# Editing a minibinder against a NUDIX domain-containing protein

The target is a NUDIX domain-containing protein from a Patescibacteria bacterium.

Target sequence: MRYRISCGVIPVHRDKNNTFRFLLVQGHGDFWGFPKGHKKKHETHQQTAERELLEETGISCDRYLKNTFFTERYRIHKKKGTDIIKKVLYLVGCTSDTQVTLQTTELKSYGWFTLTEARKKLIENRADMLQEVAHILKEDS

Starting binder: QLQALAPDIAKEVTDEDDFKFVFKSSTMVILLIKSDDDNDVFLELTQSGNIIDVYLIIRSKNGGGASETRELIATVELL

Modelled complex:
Amino acid sequence: MRYRISCGVIPVHRDKNNTFRFLLVQGHGDFWGFPKGHKKKHETHQQTAERELLEETGISCDRYLKNTFFTERYRIHKKKGTDIIKKVLYLVGCTSDTQVTLQTTELKSYGWFTLTEARKKLIENRADMLQEVAHILKEDS
Amino acid sequence: QLQALAPDIAKEVTDEDDFKFVFKSSTMVILLIKSDDDNDVFLELTQSGNIIDVYLIIRSKNGGGASETRELIATVELL
Repeated sequence: MRYRISCGVIPVHRDKNNTFRFLLVQGHGDFWGFPKGHKKKHETHQQTAERELLEETGISCDRYLKNTFFTERYRIHKKKGTDIIKKVLYLVGCTSDTQVTLQTTELKSYGWFTLTEARKKLIENRADMLQEVAHILKEDS
Repeated sequence: QLQALAPDIAKEVTDEDDFKFVFKSSTMVILLIKSDDDNDVFLELTQSGNIIDVYLIIRSKNGGGASETRELIATVELL
């Protein structure tokens, strides 16, 4: 059994009207998600997430929510070779800087969306993650 | 969900990371992963429930008639 780990960030911004906005990126296949990439052996999960966020979008978050993360998992049963467990870990990061410099070799578009707007663009499991983030952020205020 | 996962699955199953979507639906994705003078090589991802079957398709350009092989190379279980 072999593990492949990617780490990413759900970036959050509180606008002047106290409304949360979330950074979504659009990659191959025209689908929306969060910035992420492969973990390096020498990195922690947070180091990977921060590095990939910076590389893909130019964003560095001011702080990260404690004890808050989300995962995606699937298992690949290969006919030849070792089975793989793929995991993606998402942290939630808050930023006052919304200026994006997009890595166009990996991504084709981005946007800062409200919860309602973002949920319409995301596949169901990612939309559910964002709803939970919004719930957590309300309880922290 | 299949279309959003297809590039990542293809990368984990093959060593290729430069794909072109040839076909996209809710239950099937076909990626062109390699093309040369002799063959086109595709990856077909087909979802039924929480299972995604991954087929390697090699389509010969030099054979008479429609010469094509289709081999199951992996199965993905969504957890």

All structures and outcomes here are computed predictions, and none has been tested in the lab.

## Round 1: L78F

The L78F variant's affinity was estimated to be close to that of the starting design. Binder L78, in the fifth strand, only grazed the target's Y74, whereas phenylalanine rested against it. Aromatic rings often pair well, but the added contact brought no clear benefit, and leucine stayed.

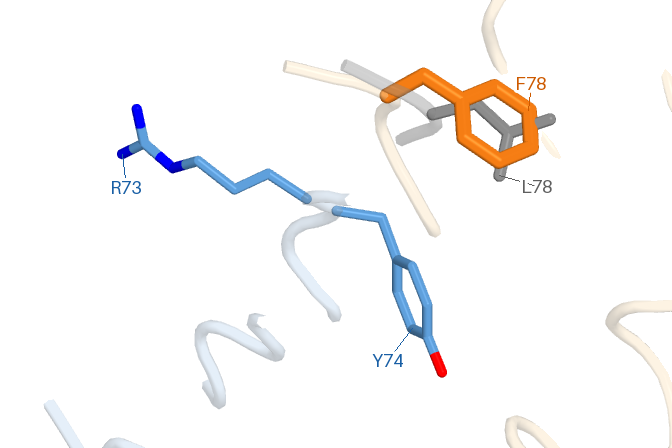
L78F beside target R73 and Y74, with the old side chain in gray, the new one in orange and target residues in blue. The close-ups each come from a single predicted structure, whose polar contacts are dashed; the text counts only contacts that most of the models share.

## Round 2: V13L

With V13L, predicted affinity increased. In the binder's first helix, V13 had leaned on target I76, and the longer leucine reached target K78. Lysine has a greasy stretch below its charged tip, which plausibly suited leucine.

Elsewhere, binder D8 gained a salt bridge to target R126 and binder E12 a hydrogen bond to target H38, while binder Q3 lost contact with target F31. This variant became the best design so far.

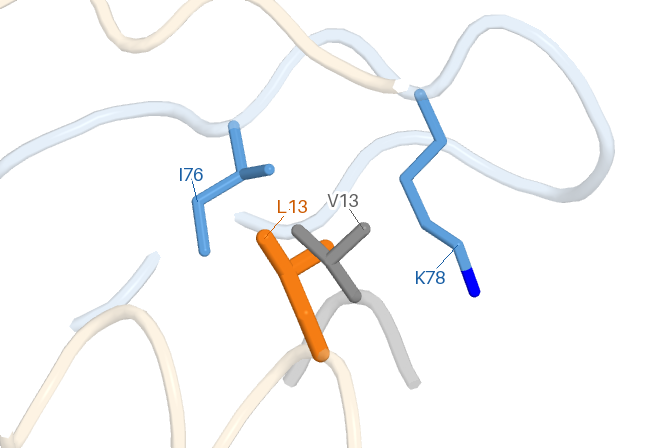
V13L with target I76 and K78.

## Round 3: E12R and L72F

Adding E12R and L72F was expected to make binding weaker. Binder E12, in the first helix, had formed salt bridges with target R4 and K86. Arginine put a positive charge beside those same positive residues, and binder D8 traded its bridges to target K36 and R126 for one to K86. In the fifth strand, F72 made fuller contact with target K79 than leucine had.

Charge repulsion seemed the likeliest cause, although the edits were not tried separately. Neither was kept.

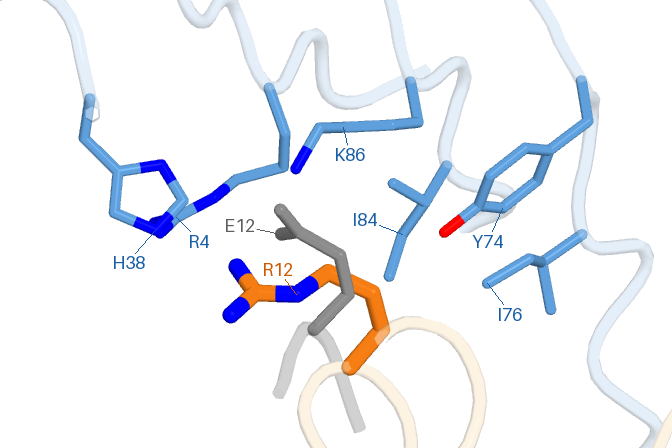
E12R among target R4, H38, Y74, I76, I84 and K86.

## Round 4: K11Y

Given K11Y, the model expected essentially unaltered binding. Lysine at this first-helix position lay against target H38, and tyrosine did too, so a ring could apparently stand in for a long, flexible chain. The binder lost the salt bridge from D8 to target R126 and the hydrogen bond from E12 to target H38. The best design so far kept its lysine.

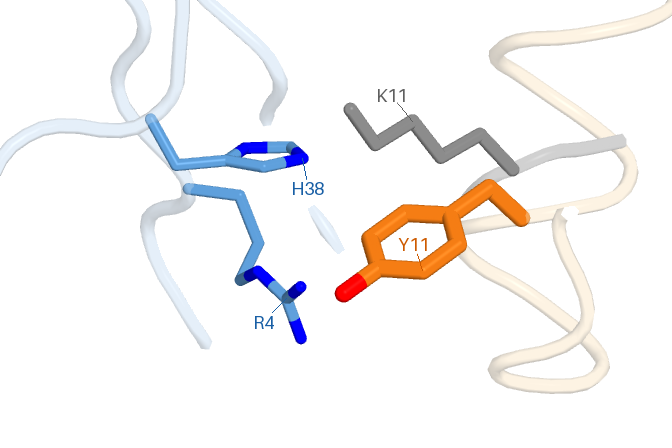
K11Y with target R4 and H38.

## Round 5: A74E and V76S

Applied to the best design so far, A74E and V76S strongly disfavored binding in the prediction. The model could no longer place the binder with confidence. Both positions lie in the fifth strand, which had paired with the target through backbone hydrogen bonds. Binder A74 had sat close to target residues 76 to 79, and binder V76 had nestled against target Y74 and I76.

Glutamate may have crowded the strand pairing, or serine may have given up an important hydrophobic contact. Both edits were dropped.

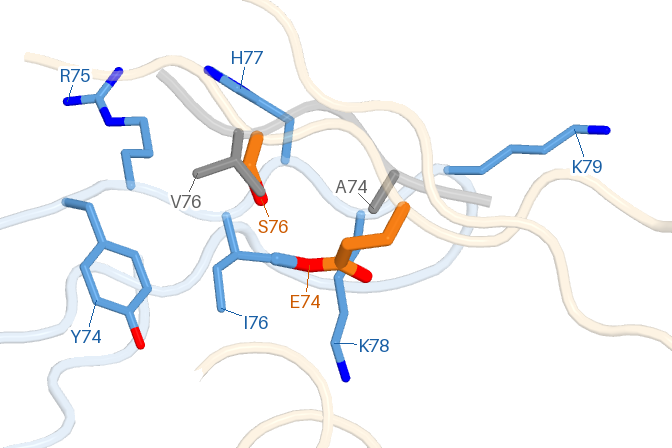
A74E and V76S along the target stretch from Y74 to K79.

## Round 6: K11Y and E12D

The variant with K11Y and E12D was predicted to bind more strongly than the best design so far. Binder Y11 again lay against target H38. The shorter acid at position 12 kept the salt bridge to target K86 and gave up those old links to target R4 and H38, the first a salt bridge and the second a hydrogen bond. It gained a hydrogen bond to target Y74 and a backbone hydrogen bond with R4. Binder D15 now bridged to R4, and binder Q3 returned to target F31.

Since K11Y alone had made little difference, the gain probably came from aspartate, by itself or in concert with tyrosine. Both edits were carried forward.

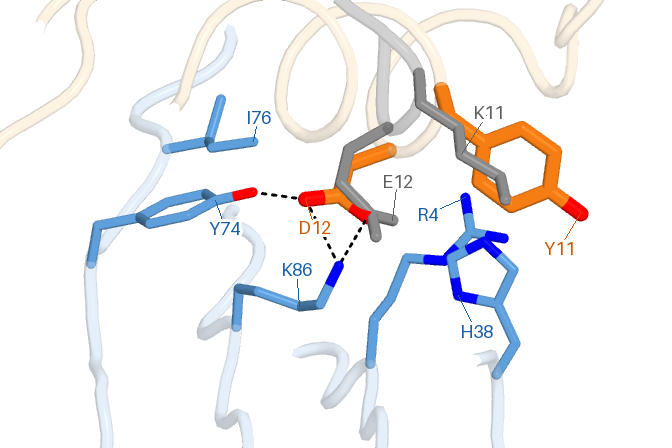
E12D and K11Y with target R4, H38, Y74, I76 and K86.

## Round 7: I9T

The I9T variant's affinity was estimated to be far lower than that of the best design so far. Binder I9, in the first helix, had pressed against the ring of target Y74, and with threonine the model found no reliable arrangement for the complex. Threonine branches like isoleucine but is smaller and carries a hydroxyl, which likely made it a poor partner for this hydrophobic contact. Isoleucine stayed.

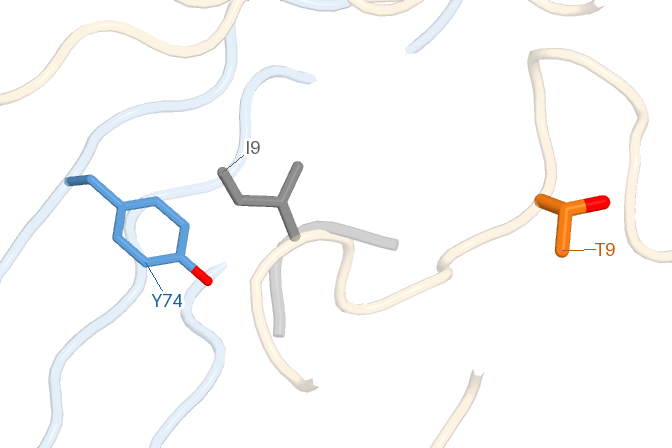
I9T laid onto the earlier design's pose, next to target Y74.

## Round 8: V76T

With V76T, predicted affinity fell sharply, and the binder's position became uncertain. Threonine has nearly the shape of valine, with a hydroxyl replacing a methyl group. That pointed to polarity as the problem: tucked against target Y74 and I76, a hydroxyl would shed water with perhaps no partner to compensate. It also suggested that serine here could have been enough to explain round 5. Valine was retained.

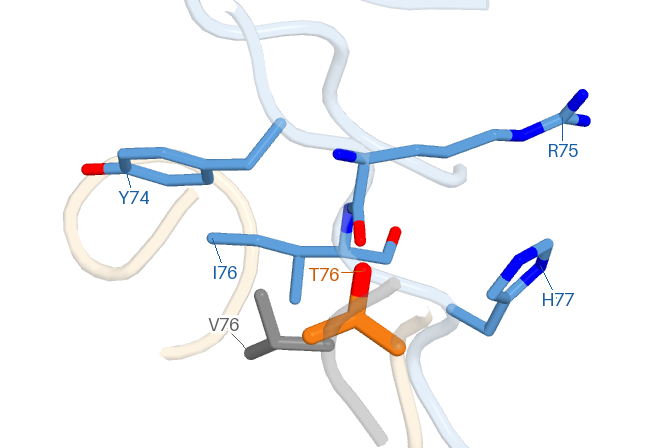
V76T laid onto the earlier design's pose, beside target Y74, R75, I76 and H77.

## Round 9: A4N and F21M

Adding A4N and F21M was expected to weaken binding. In the binder's first helix, N4 touched target F31 as alanine had. In its first strand, F21 had rested on target G29, but methionine found no lasting contact.

Glycine leaves backbone exposed that a flat ring can cover well, so losing phenylalanine may have mattered. So might placing a polar, helix-unfriendly asparagine against F31. The causes could not be separated, and neither edit was kept.

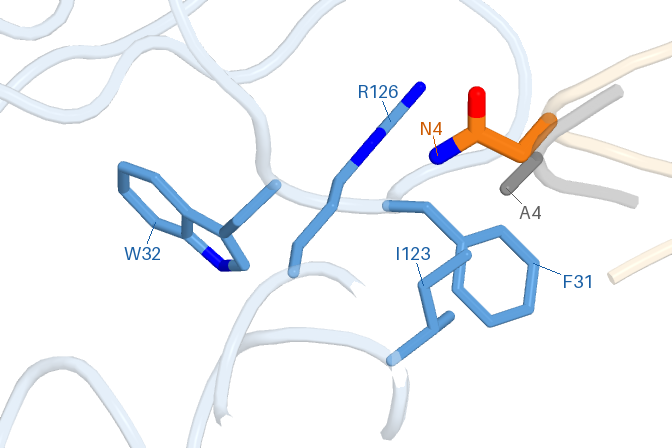
A4N with target F31, W32, I123 and R126.

## Round 10: Y11A and A74T

Given Y11A and A74T, the model expected greatly diminished binding. It could not settle on a placement for the binder. Y11A removed the ring that had lain against target H38, while A74T put a branched side chain where the binder's strand ran close to target residues 76 to 79.

Both variants that enlarged binder A74 had now fared badly, hinting at limited room, but each carried a second edit. These changes were discarded.

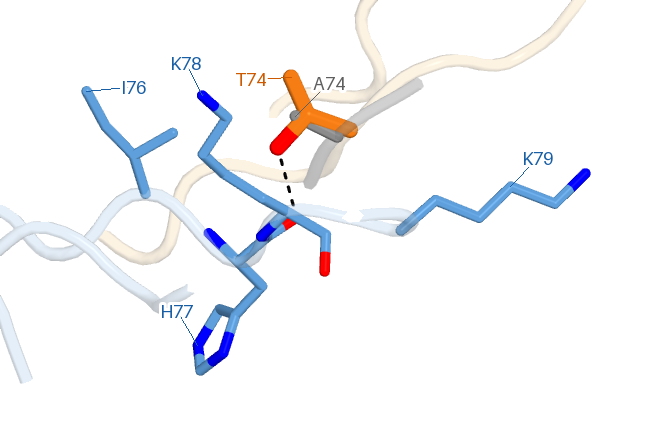
A74T beside target I76, H77, K78 and K79.

## Round 11: L5G and I73L

Together, L5G and I73L heavily disfavored binding in the prediction. No dependable complex emerged. Binder L5 had only brushed target Y74, and binder I73 had formed a backbone hydrogen bond with target K79, which leucine could in principle also make.

The cause may have lain within the binder, since glycine tends to destabilize helices and leucine favors strands less than isoleucine does. Neither edit went forward.

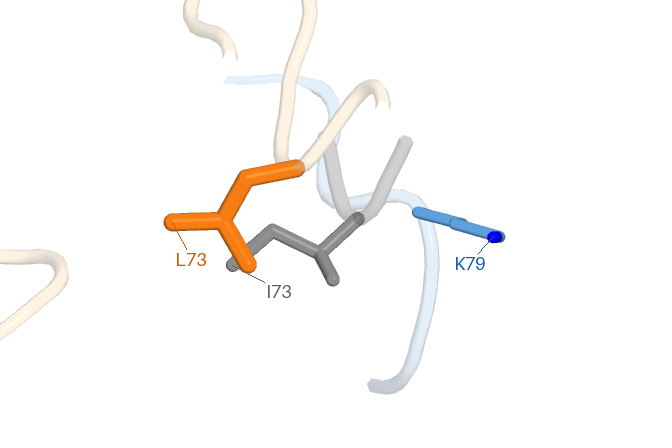
I73L next to target K79.

## Round 12: Y11S and K24E

The variant with Y11S and K24E was predicted to bind on par with the best design so far. Binder S11 hydrogen-bonded to target H38 in place of the ring contact. In the first strand, E24 lost lysine's salt bridge to target D30 and merely skimmed target G29. Binder D15 gained a bridge to target R2, and binder D12 moved against target Y74 while losing its backbone hydrogen bond with R4.

Gains may have offset losses, but neither the ring nor the D30 bridge looked indispensable. The pair was not adopted.

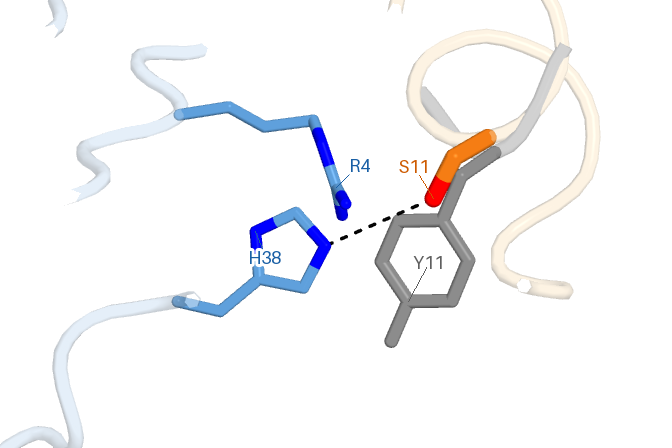
Y11S with target R4 and H38.

## Round 13: Q3N

The Q3N variant's affinity was estimated to be about level with that of the best design so far. Glutamine, near the start of the binder's first helix, had lain against target F31, while the shorter asparagine made only glancing contact with F31 and G29. The glutamine's contact seemingly contributed little, but with nothing gained, Q3 remained.

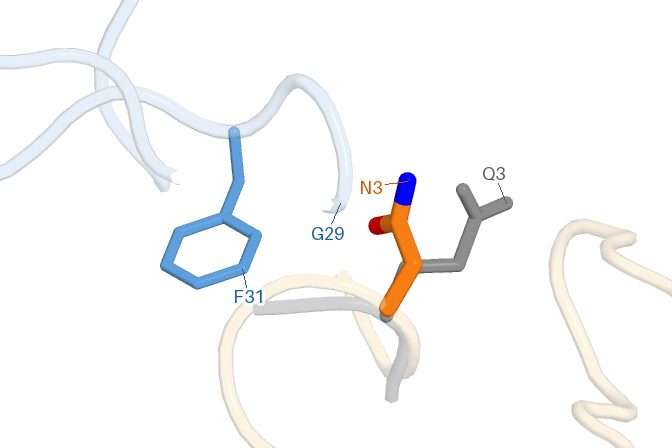
Q3N with target G29 and F31.

## Round 14: I9V

With I9V, predicted affinity stayed roughly put. Valine met target Y74 just as isoleucine had. The comparison with round 7 was instructive: valine and threonine are almost the same size, yet only the nonpolar one was tolerated. Binder position 9 therefore seemed to depend more on hydrophobicity than on length. The best design so far kept isoleucine.

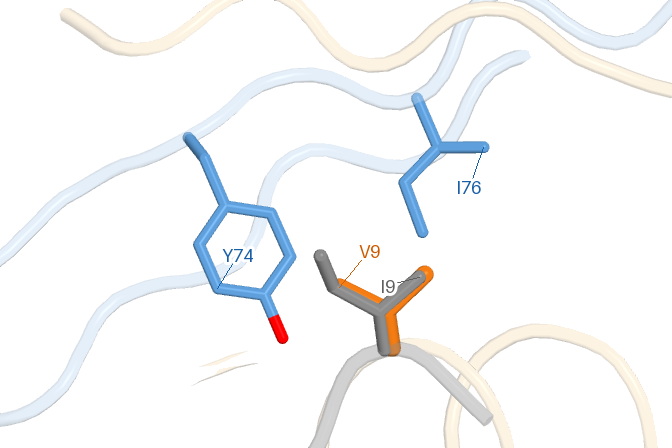
I9V with target Y74 and I76.

## Round 15: L13A

Adding L13A was expected to make binding weaker. Binder L13 by now lay across both I76 and K78 of the target, and alanine scarcely reached either. Neighboring binder D12 also lost its close fit against target R4. Together with round 2, this suggested that position 13 needed enough nonpolar length to span the gap to the target's strand. Leucine stayed.

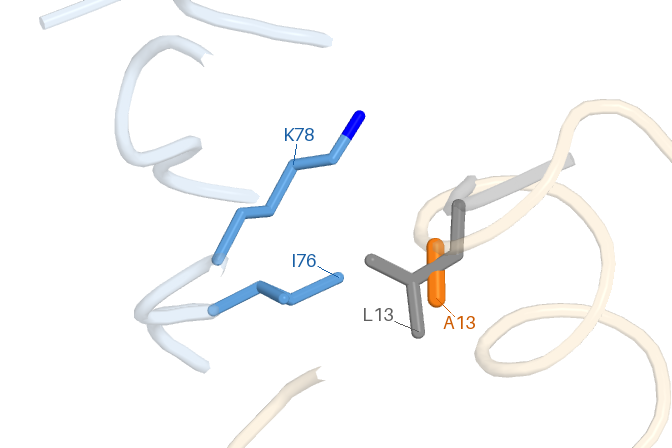
L13A with target I76 and K78.

## Round 16: D12W

Given D12W, the model expected much poorer binding. Where the binder would sit was no longer clear. Binder D12 had tied together target R4, Y74 and K86 through hydrogen bonds and a salt bridge. Tryptophan removed the negative charge and brought a bulky ring into that polar cluster, and either change could have been responsible. Aspartate was retained.

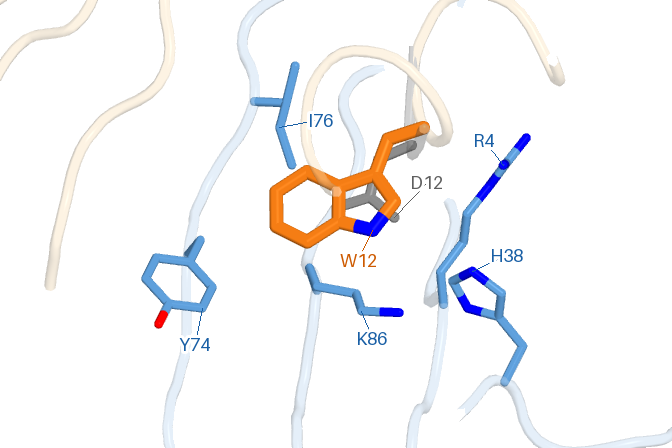
D12W among target R4, H38, Y74, I76 and K86.

## Round 17: L78V

L78V came out roughly binding-neutral in the prediction. Valine made only light contact with target R73 and Y74, and binder E77 lost its hydrogen bond to target H77. With leucine, phenylalanine and valine all faring alike, binder position 78 looked peripheral. The edit was not kept.

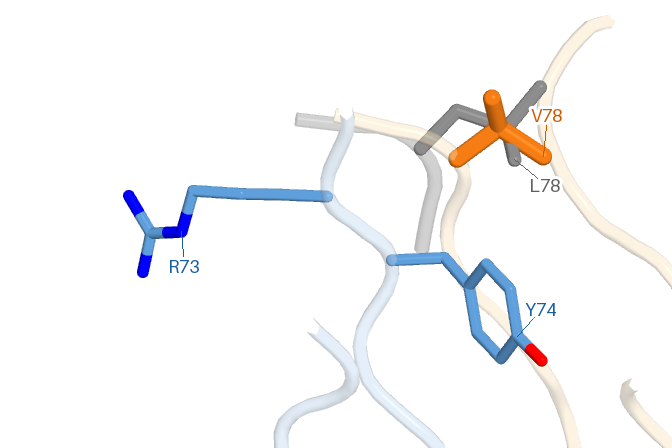
L78V with target R73 and Y74.

## Round 18: Q3L

The Q3L variant was predicted to bind more strongly than the best design so far. Leucine itself only brushed target G29 and F31, much as asparagine had, so its own contacts did not explain the gain. Nearby, however, binder L5 settled against target Y74. Leucine favors helices and may have steadied or shifted the start of this one. The edit was carried forward.

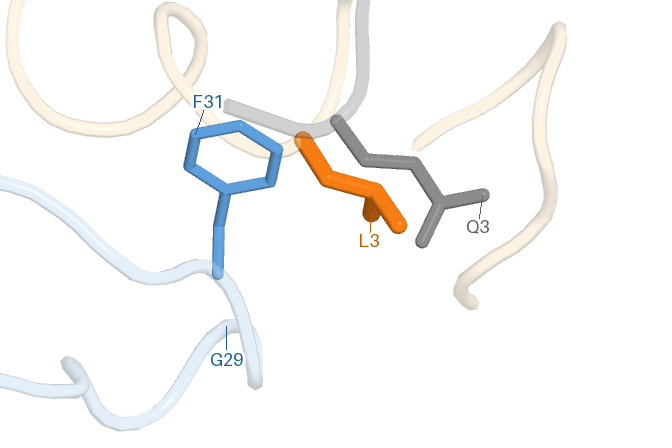
Q3L with target G29 and F31.

## Round 19: L13Y and K24R

With L13Y and K24R, affinity was estimated to be far lower than that of the best design so far. The model could not position the binder reliably. Binder L13 had fitted against target I76 and K78, and binder K24 had bridged to target D30.

Arginine preserved the positive charge, and even a charge reversal there had been tolerated in round 12. An oversized tyrosine was thus the likelier cause, though it was never tried alone. Both edits were dropped.

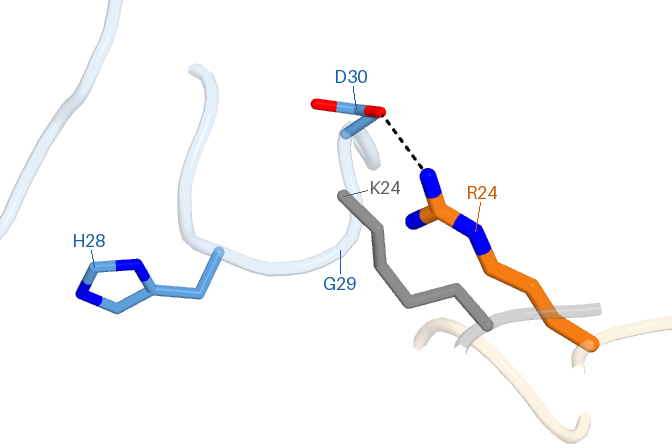
K24R with target H28, G29 and D30.

## The final design

The best design overall came from round 18 and carried Q3L, K11Y, E12D and V13L. It was predicted to bind far better than the start, with a confidently modelled interface.

Final binder: QLLALAPDIAYDLTDEDDFKFVFKSSTMVILLIKSDDDNDVFLELTQSGNIIDVYLIIRSKNGGGASETRELIATVELL

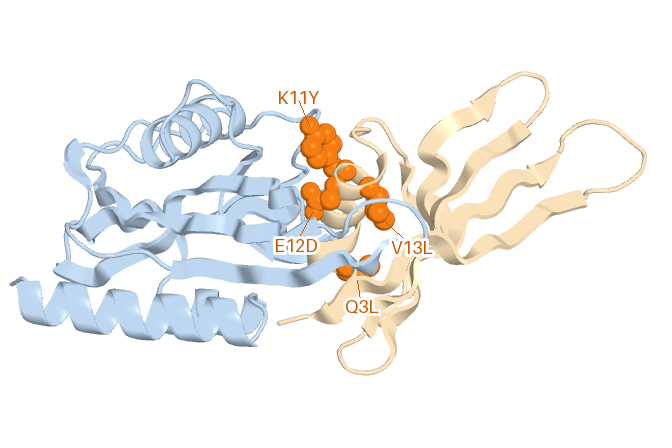
The whole final complex, with the target in pale blue, the binder in pale orange and side chains that differ from the start as orange spheres.

## What this target wants from a binder

The predictions favor a binder that pairs a strand with the target's backbone at R75, H77 and K79 and covers target Y74 and I76 with nonpolar side chains. Binder positions 9 and 76 appear central, with isoleucine or valine at 9 and valine at 76. Threonine at either was very costly. Position 13 does best with leucine, which reaches target I76 and K78.

Beside this patch, target R4 and K86 favor an acid at binder position 12, ideally aspartate, which also hydrogen-bonds to target Y74 and has support from binder D15. Positive charge or a bulky ring at 12 is best avoided. Leucine is preferred at position 3, perhaps indirectly, while positions 11 and 78 appear more forgiving.

On the weaker evidence of paired edits, the predictions also favor keeping binder A4 and A74 small, preserving L5 and I73, retaining the F21 ring against target H28 and G29, and avoiding tyrosine at position 13.